The surface we are covering today belongs to a UBC core domain-containing protein from the fungus Venturia; this is the fold of the ubiquitin-conjugating enzymes. It is a mixed surface, with greasy side chains running alongside a good deal of negative charge. Before we look closer, one caution: every structure and every binding outcome I describe comes out of a computer model, and none has been measured.

Here is the target: MTDPFTAINKEVRTFQIAPPQHISAHPISLYTNPYLWTATITGPPNSPYAGGKFNLTLRLPEDYPTSAPDIRFETKIYHPNVNARGEVGMGTRMGLLTSFEVSKVLMVVYEVLIMPEVEDAVEKGVAEVYEEDLAEFEKVAGLWTRRFAMG

And here is the 72-residue minibinder we start from: MSSPEKLTEEQFQELAKLIREKRRRARRRGRSSRRFRRIRRLLIPLFALVFRAYQTGREFDFEAFKALLDSI

Here is the predicted structure of the unmutated complex.
């Protein structure tokens, strides 16, 4: 089992050499706190988030990558799985992972943006709109993207 | 012609759309049906497979996978 610092450095190199499409990430300050990361996700094409840039922070646990990091959206987003404090509900998708490297976790976030997980919703009202009135959901999500994520 | 190369952006978007639509349909039909709830859940790892193949640029047989989705 690789120690957390070795695993962190491997992921730093992953994002330098071969980052996932639409995702960038790095520690805010590798030397002072390698467990605190910033990331940017570009909104998926053909979604109401298209053209948006969404900033996130990740707090890696002491046993990284064995346990999942804490993840927060810093950019406001209208989505069933993200609440007003930027907290993300995606336990069902995270439960499919065997390890929680930053790249894997951020890919799960991107997947949830494309395909919301209503069972993990942290904004029940938004989830209801998504389920019952997709056109209204996409309209509001697009309005929020233009207002908060294109700036 | 069709060969198992890397997924193009258009191919990825087409598969993603198909999976989203099938999942939304299965959820609506599965509110009282265990079978459709199971189908809905199976679509999660299938989407992850397509997405990971697209993100990493691995070879992926678009036509075979689309046929698989149509059979579900």
């Amino acid at each position: 089992m690789t120690d957390p610092f070795t695993a962190i450095n491997k992921e730093v190199r992953t994002f330098q050499i071969a980052p996932p499409q639409h995702i960038s990430a790095h520690p805010i300050s590798l030397y002072t706190n390698p467990y605190l990361w910033t990331a940017t996700i570009t909104g998926p094409p053909n979604s109401p988030y298209a053209g948006g840039k969404f900033n996130l922070t990740l707090r890696l646990p002491e046993d990284y990558p064995t346990s999942a990091p804490d993840i927060r959206f810093e950019t406001k987003i209208y989505h069933p799985n993200v609440n007003a404090r930027g907290e993300v509900g995606m336990g069902t998708r995270m439960g499919l992972l065997t390890s929680f490297e930053v790249s894997k976790v951020l890919m799960v976030v991107y997947e949830v943006l494309i395909m919301p997980e209503v069972e993990d919703a942290v904004e029940k009202g938004v989830a209801e709109v998504y389920e019952e009135d997709l056109a209204e959901f996409e309209k509001v999500a697009g309005l929020w993207t233009r207002r908060f994520a294109m700036g | 012609m069709s060969s198992p190369e890397k997924l193009t952006e258009e191919q990825f978007q087409e598969l993603a759309k198909l999976i989203r639509e099938k999942r939304r349909r299965a959820r609506r039909r599965g509110r009282s049906s265990r079978r459709f709830r199971r189908i809905r859940r199976l679509l999660i790892p299938l989407f992850a497979l397509v997405f990971r193949a697209y993100q990493t640029g691995r070879e992926f047989d678009f036509e075979a996978f689309k046929a698989l989705l149509d059979s579900i």

Let me walk you across the site. In the middle sit the target's Ile114 and Met115, with Met107, Tyr110 and Glu111 on the helix leading up to them. Glu117, Glu119 and Glu131 add acid on one side. Arg93 is the basic exception, and two loops, around Gln21 and around Asn46, mark the edges.

The binder lays two helices over this. From helix 1, Phe12 sits on Ile114, Arg23 pairs with Glu117, and Arg27 pairs with Glu131. From helix 2, Phe47 covers Glu111, Ile114 and Met115, while Phe51 and Gln55 reach towards Tyr110 and Gln21. This is our first template. A variant replaces it only if it is predicted to bind better.

### Variant 1: P45I

Our model suggests that P45I enhances recognition of the target, so this variant becomes the template. Residue 45 is in helix 2 of the binder. As proline it has no steady contact with the target; as isoleucine it just grazes the target's Leu96. Glu9 also gains a hydrogen bond to Asn46, and Ile19 settles on Met115, although Arg23 and Arg27 each give up a packing contact. A greasy side chain plausibly suits Leu96, but so light a touch hardly explains the whole gain.

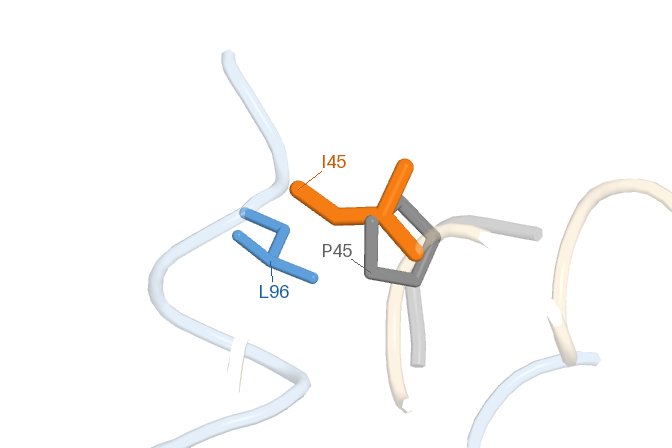
Close-up of P45I, with the old side chain in gray, the new one in orange and the target's Leu96 in blue. In every panel, a dashed line is a polar contact in that particular model; only those that persist from model to model count as bonds in the text.

### Variant 2: F47R

In terms of predicted binding, F47R is neither a gain nor a loss relative to the template, which stays as it is. Phe47, in the middle of helix 2, packs on the target's Glu111, Ile114 and Met115. Arginine keeps the Met115 contact, forms salt bridges with Glu111 and Glu117, and hydrogen-bonds to the backbone of Met115 and Pro116. Elsewhere, Ile19 loses Met115 and Arg23 loses its salt bridge with Glu117. Probably the new charge pairing makes up for the lost greasy cover.

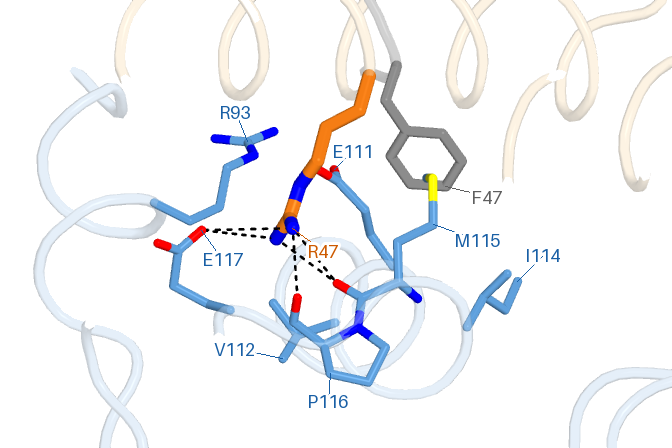
Close-up of F47R, with the target's Arg93, Glu111, Val112, Ile114, Met115, Pro116 and Glu117.

### Variant 3: R28M

Relative to the template, R28M makes the binder an equivalent one, as far as the model can tell, and we do not carry it forward. Arg28 lies late in helix 1, where it forms a salt bridge with the target's Glu132. Methionine has no charge to offer and finds no steady contact. Meanwhile the binder's Arg20 picks up a hydrogen bond to the backbone of Tyr130 and packs on Leu134, which may offset the loss.

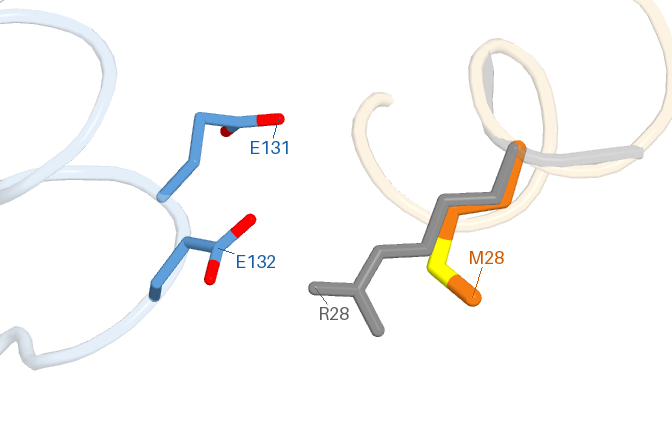
Close-up of R28M, with the target's Glu131 and Glu132.

### Variant 4: I19D

Given I19D, the variant is expected to fall far short of the template in binding the target, and the template stands. Ile19 is in helix 1, packed on the target's Met115. With aspartate there, the model can no longer place the binder with confidence, so there are no new contacts to read. The likely reason is polarity: a charged, acidic side chain is a poor partner for a greasy methionine.

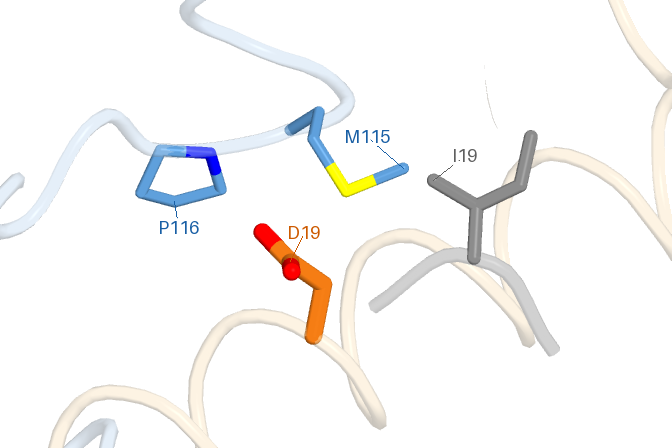
Close-up of I19D, with the variant laid onto the template's pose beside the target's Met115 and Pro116.

### Variant 5: F12S

Our model suggests that F12S hinders recognition of the target, so the template is unchanged. Phe12, near the start of helix 1, packs on the target's Ile114. Serine is small and polar, and makes no steady contact. Glu9 loses its hydrogen bond to Asn46 and Ile19 comes away from Met115. Arg23, Arg24 and Arg27 all gain contacts, including a salt bridge from Arg27 to Glu119, but these apparently don't repay the loss of a large greasy ring.

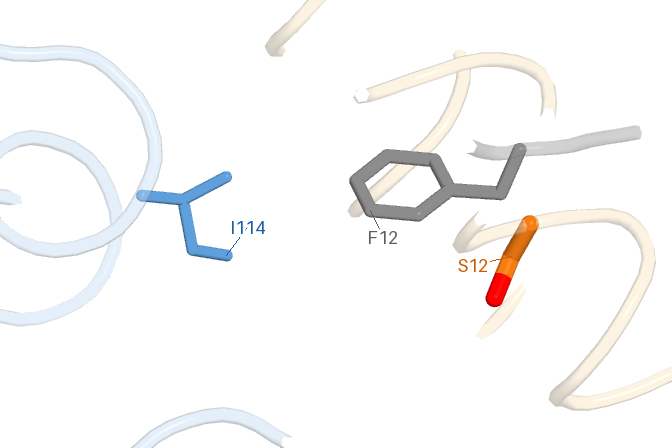
Close-up of F12S, with the target's Ile114.

### Variant 6: R40K, F47H and Q55F

In terms of predicted binding, the combination of R40K, F47H and Q55F is a large step backward from the template, and we leave it behind. All three positions are in helix 2. In the template, Arg40 pairs with the target's Glu119, Phe47 covers Glu111, Ile114 and Met115, and Gln55 packs on Gln21 and hydrogen-bonds to its backbone. The model finds no reliable placement for the variant, so we can't say which substitution does the damage.

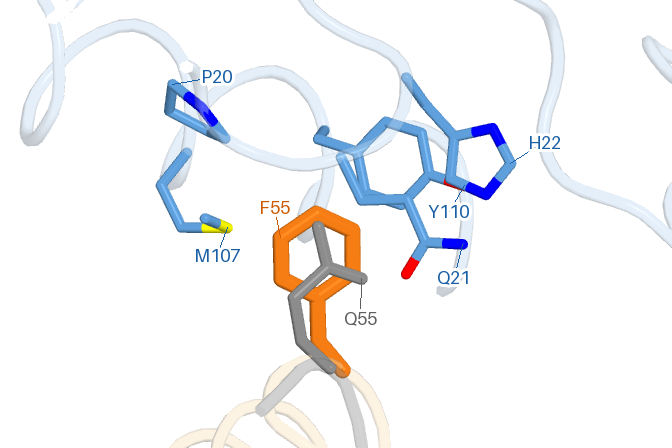
Close-up of Q55F, with the target's Pro20, Gln21, His22, Met107 and Tyr110.

### Variant 7: E9A, I44V and F51I

Relative to the template, E9A, I44V and F51I together make a binder predicted to be equivalent, so the template remains. In helix 1, Ala9 loses the hydrogen bond that Glu9 makes to the target's Asn46. In helix 2, Val44 keeps Arg93 but lets go of Glu117, and Ile51 keeps Glu111 and Ile114 but loses Met107 and Tyr110. Against that, Phe12 now packs on Asn46, and Arg20 hydrogen-bonds to the backbone of Tyr130 and Glu131. Gains and losses may simply balance.

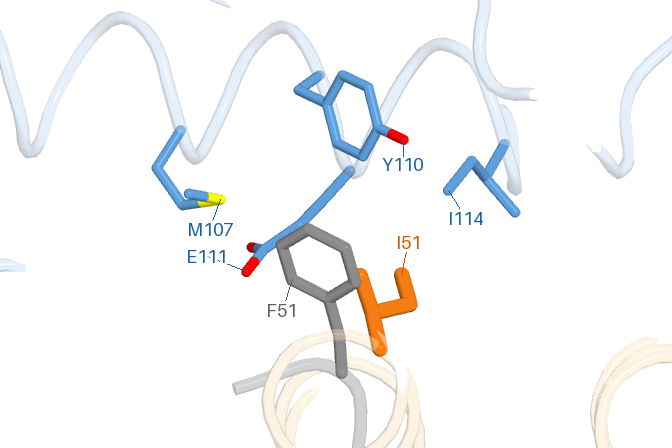
Close-up of F51I, with the target's Met107, Tyr110, Glu111 and Ile114.

### Variant 8: R24K

Given R24K, the variant is expected to surpass the template in binding the target, and it becomes the new template. Residue 24 is in helix 1, over the target's Glu131. Arginine packs there; lysine packs there too, and adds a hydrogen bond to the Glu131 backbone. Arg20 gains Leu134, while Gln55 loses its hydrogen bond to the backbone of Gln21. Both side chains are positive, as suits an acidic neighbor, so the extra hydrogen bond is the likelier source of the gain.

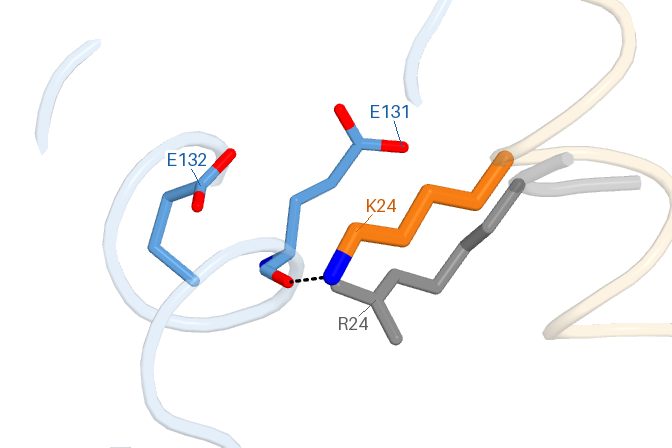
Close-up of R24K, with the target's Glu131 and Glu132.

### Variant 9: E9H, I19V and R27H

Our model suggests that E9H, I19V and R27H together severely hinder recognition of the target, so we stay with the template. All three are in helix 1. There, Glu9 reaches the target's Asn46, Ile19 packs on Met115, and Arg27 packs on Val118 and pairs with Glu131. The variant has no trustworthy pose. Histidine is a weaker base than arginine, so the Glu131 pairing may suffer, but the three effects can't be separated.

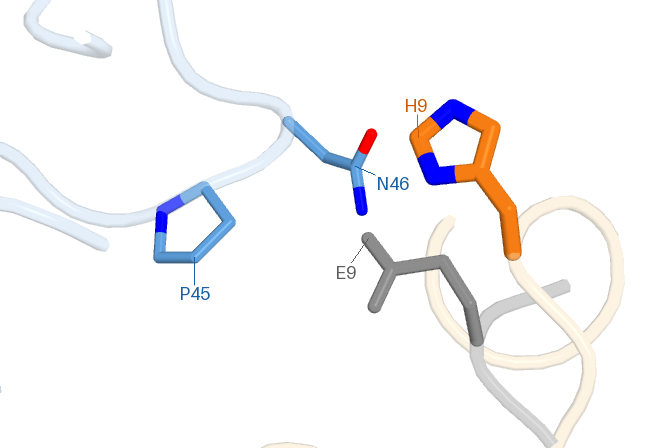
Close-up of E9H, with the target's Pro45 and Asn46.

### Variant 10: A48S, F51L and Q55L

In terms of predicted binding, A48S, F51L and Q55L together are an improvement over the template, and all three go forward. They sit along helix 2. Ser48 hydrogen-bonds to the target's Glu111, where alanine makes only slight contact. Leu51 keeps Tyr110 and Glu111 but gives up Met107 and Ile114. Leu55 still packs on Gln21 and Met107, adds Tyr110, and pairs backbone to backbone with Gln21. Tyr54 gains a hydrogen bond to Gln21 from its own backbone. Arg20, though, loses Met115 and Tyr130. Better anchoring at the Gln21 edge may be what helps, but no single substitution can take the credit.

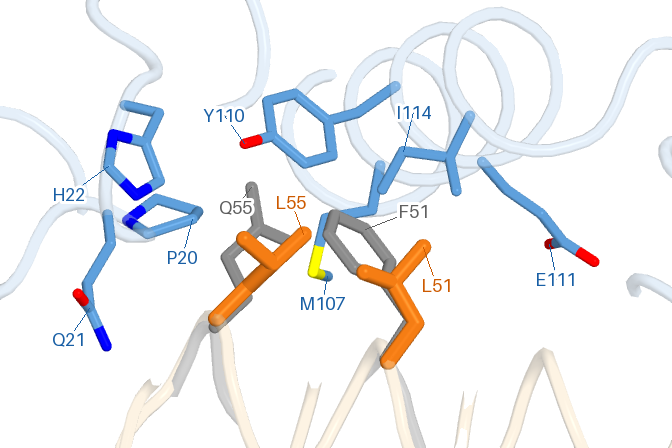
Close-up of Q55L and F51L, with the old binder laid onto the new pose, near the target's Pro20, Gln21, His22, Met107, Tyr110, Glu111 and Ile114.

### Variant 11: R23K

Relative to the template, R23K makes an equivalent binder by the model's estimate, and is not carried forward. Residue 23, in helix 1, lies between two opposite influences: the target's Glu117, which it pairs with, and Arg93, whose like charge is close by. Lysine keeps both. Arg40 gains salt bridges with Glu117 and Glu119, with no visible benefit overall. Since the charge is unchanged, an even result is reasonable.

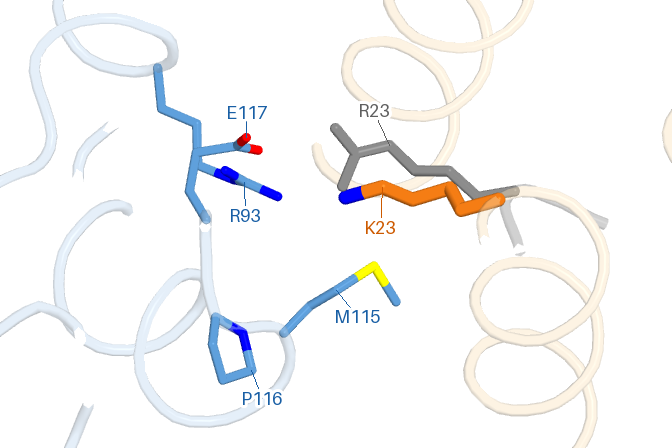
Close-up of R23K, with the target's Arg93, Met115, Pro116 and Glu117.

### Variant 12: R28K, I44L and R52K

Given R28K, I44L and R52K, the variant is expected to equal the template in binding the target, so the template holds. Residue 28, in helix 1, has no steady contact with the target before or after. In helix 2, Leu44 keeps Arg93 and adds Leu96, and Lys52 packs on Met107 just as arginine does. Arg23 also gains Met115. These are mild exchanges, each keeping charge or greasiness, which fits the flat result.

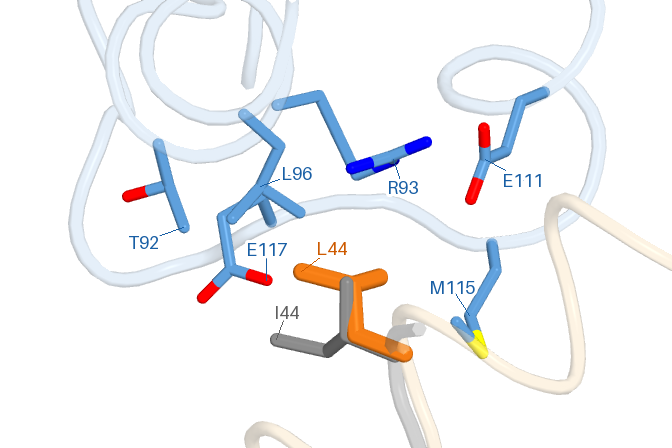
Close-up of I44L, with the target's Thr92, Arg93, Leu96, Glu111, Met115 and Glu117.

### Variant 13: M1S, A16V and R41I

Our model suggests that M1S, A16V and R41I together enhance recognition of the target, and this variant becomes the template. Residue 1, in the loop before helix 1, touches nothing on the target either way. In helix 1, Val16 brushes Ile114 as well as Met115, which was all alanine reached. In helix 2, Ile41 lightly meets Thr92, where arginine has no steady contact. Arg20 and Arg23 both now pack on Met115, and Arg23 hydrogen-bonds to the backbone of Pro116; Ile45 loses Leu96. The fuller cover of Met115 may matter, but the three substitutions aren't separated.

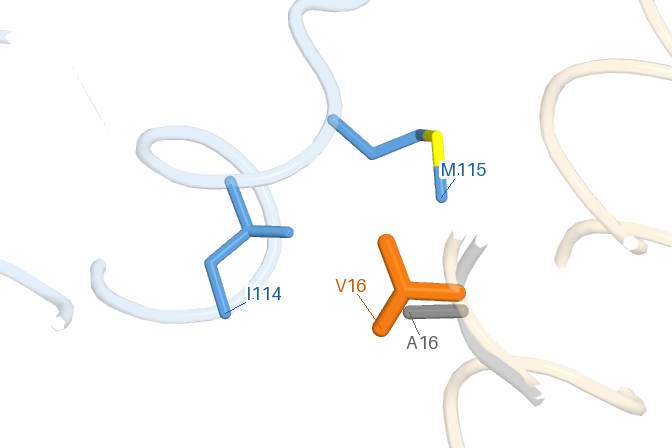
Close-up of A16V, with the target's Ile114 and Met115.

### Variant 14: F36Q

In terms of predicted binding, F36Q is neither a gain nor a loss relative to the template, which we keep. Residue 36 is at the start of helix 2, and neither phenylalanine nor glutamine has a steady contact with the target. That fits an even outcome. Still, Arg20 loses Met115, Arg23 its bond to the Pro116 backbone, and Arg31 its salt bridge with Glu119, and the contacts don't explain why this costs nothing.

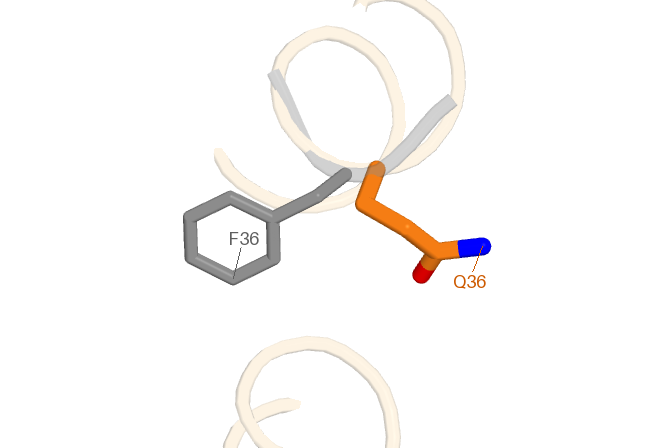
Close-up of F36Q, where no target residue is close enough to be drawn.

### Variant 15: S2D, F12Y and I44L

Relative to the template, S2D, F12Y and I44L together make a poorer binder, according to the model, and the template stays. Residue 2, in the leading loop, touches nothing before or after. In helix 1, Tyr12 only skims the target's Ile114, where phenylalanine packs firmly. In helix 2, Leu44 holds Arg93 as isoleucine does. Gln13 loses Asn46, and Ile19 and Arg20 lose Met115; Arg40 gains a salt bridge with Glu119. Tyrosine's polar hydroxyl may suit Ile114 less well, but the bundle doesn't prove it.

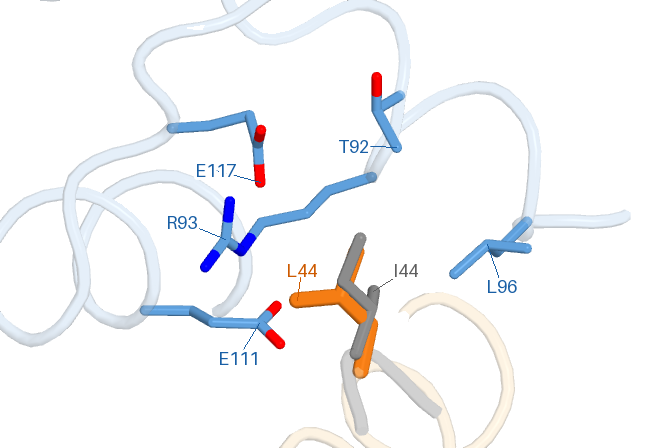
Close-up of I44L, with the target's Thr92, Arg93, Leu96, Glu111 and Glu117.

### Variant 16: Q13N, I19L and R27F

Given Q13N, I19L and R27F, the variant is expected to fall short of the template in binding the target, and is set aside. All three are in helix 1. Asn13, a shorter side chain, only skims the target's Asn46, and Leu19 has a looser hold on Met115 than isoleucine. Phe27 packs on Glu119 but gives up arginine's salt bridge with Glu131. Arg23 also loses Met115. Losing a positive charge beside acid is a likely part of the cost, though not a proven one.

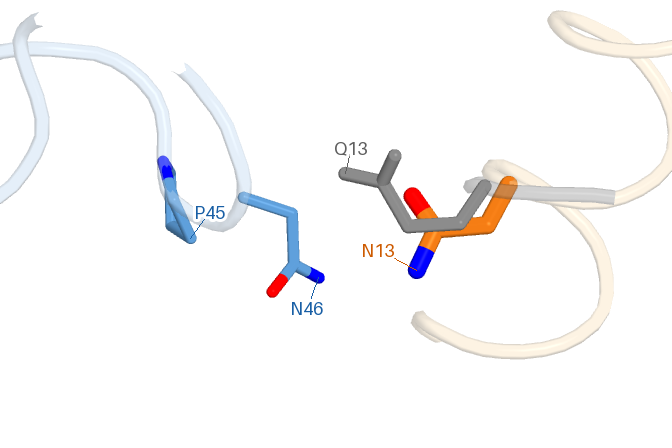
Close-up of Q13N, with the target's Pro45 and Asn46.

### Where we end up

The best design is the template from variant 13, which carries P45I, R24K, A48S, F51L, Q55L, M1S, A16V and R41I. It is predicted to bind far better than the starting design, and the model is confident of its interface.

The final binder: SSSPEKLTEEQFQELVKLIREKRKRARRRGRSSRRFRRIRILLIILFSLVLRAYLTGREFDFEAFKALLDSI

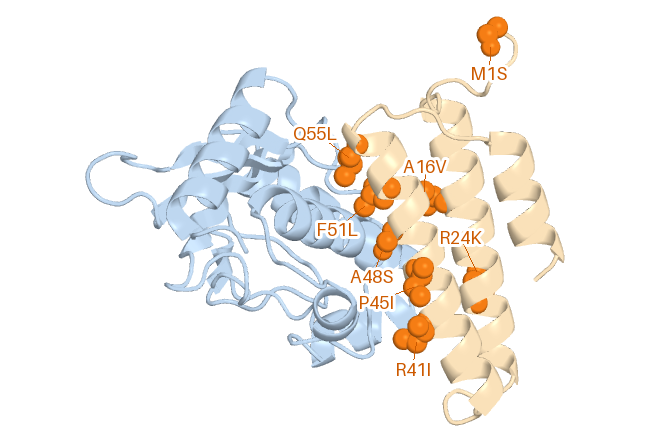
The whole final complex, with the target in pale blue, the binder in pale orange, and the side chains that differ from the start as orange spheres.

### What this target wants

The predictions favor a greasy center. Position 12 wants phenylalanine over Ile114: serine alone costs binding, and tyrosine appears only in a weaker bundle. Position 19 wants a greasy residue on Met115, and aspartate there is the clearest thing to avoid. Valine and leucine at 19 appear only in losing bundles, so isoleucine is the safe choice.

Around that center, the target's acids favor positive charge. Lysine beats arginine at 24, while either serves at 23. Arginine at 27 pairs with Glu131, and both bundles that replace it do worse, though neither isolates it. Position 47 accepts phenylalanine or arginine, since it borders both grease and acid.

Along helix 2, isoleucine is favored over proline at 45. Serine at 48 with leucines at 51 and 55 works as a set, reaching Glu111, Tyr110 and the Gln21 loop. Position 44 seems to tolerate isoleucine, valine or leucine against Arg93, though the last two were tried only in company. Positions 28 and 36 look free to vary, so effort is better spent on the side chains that meet the target.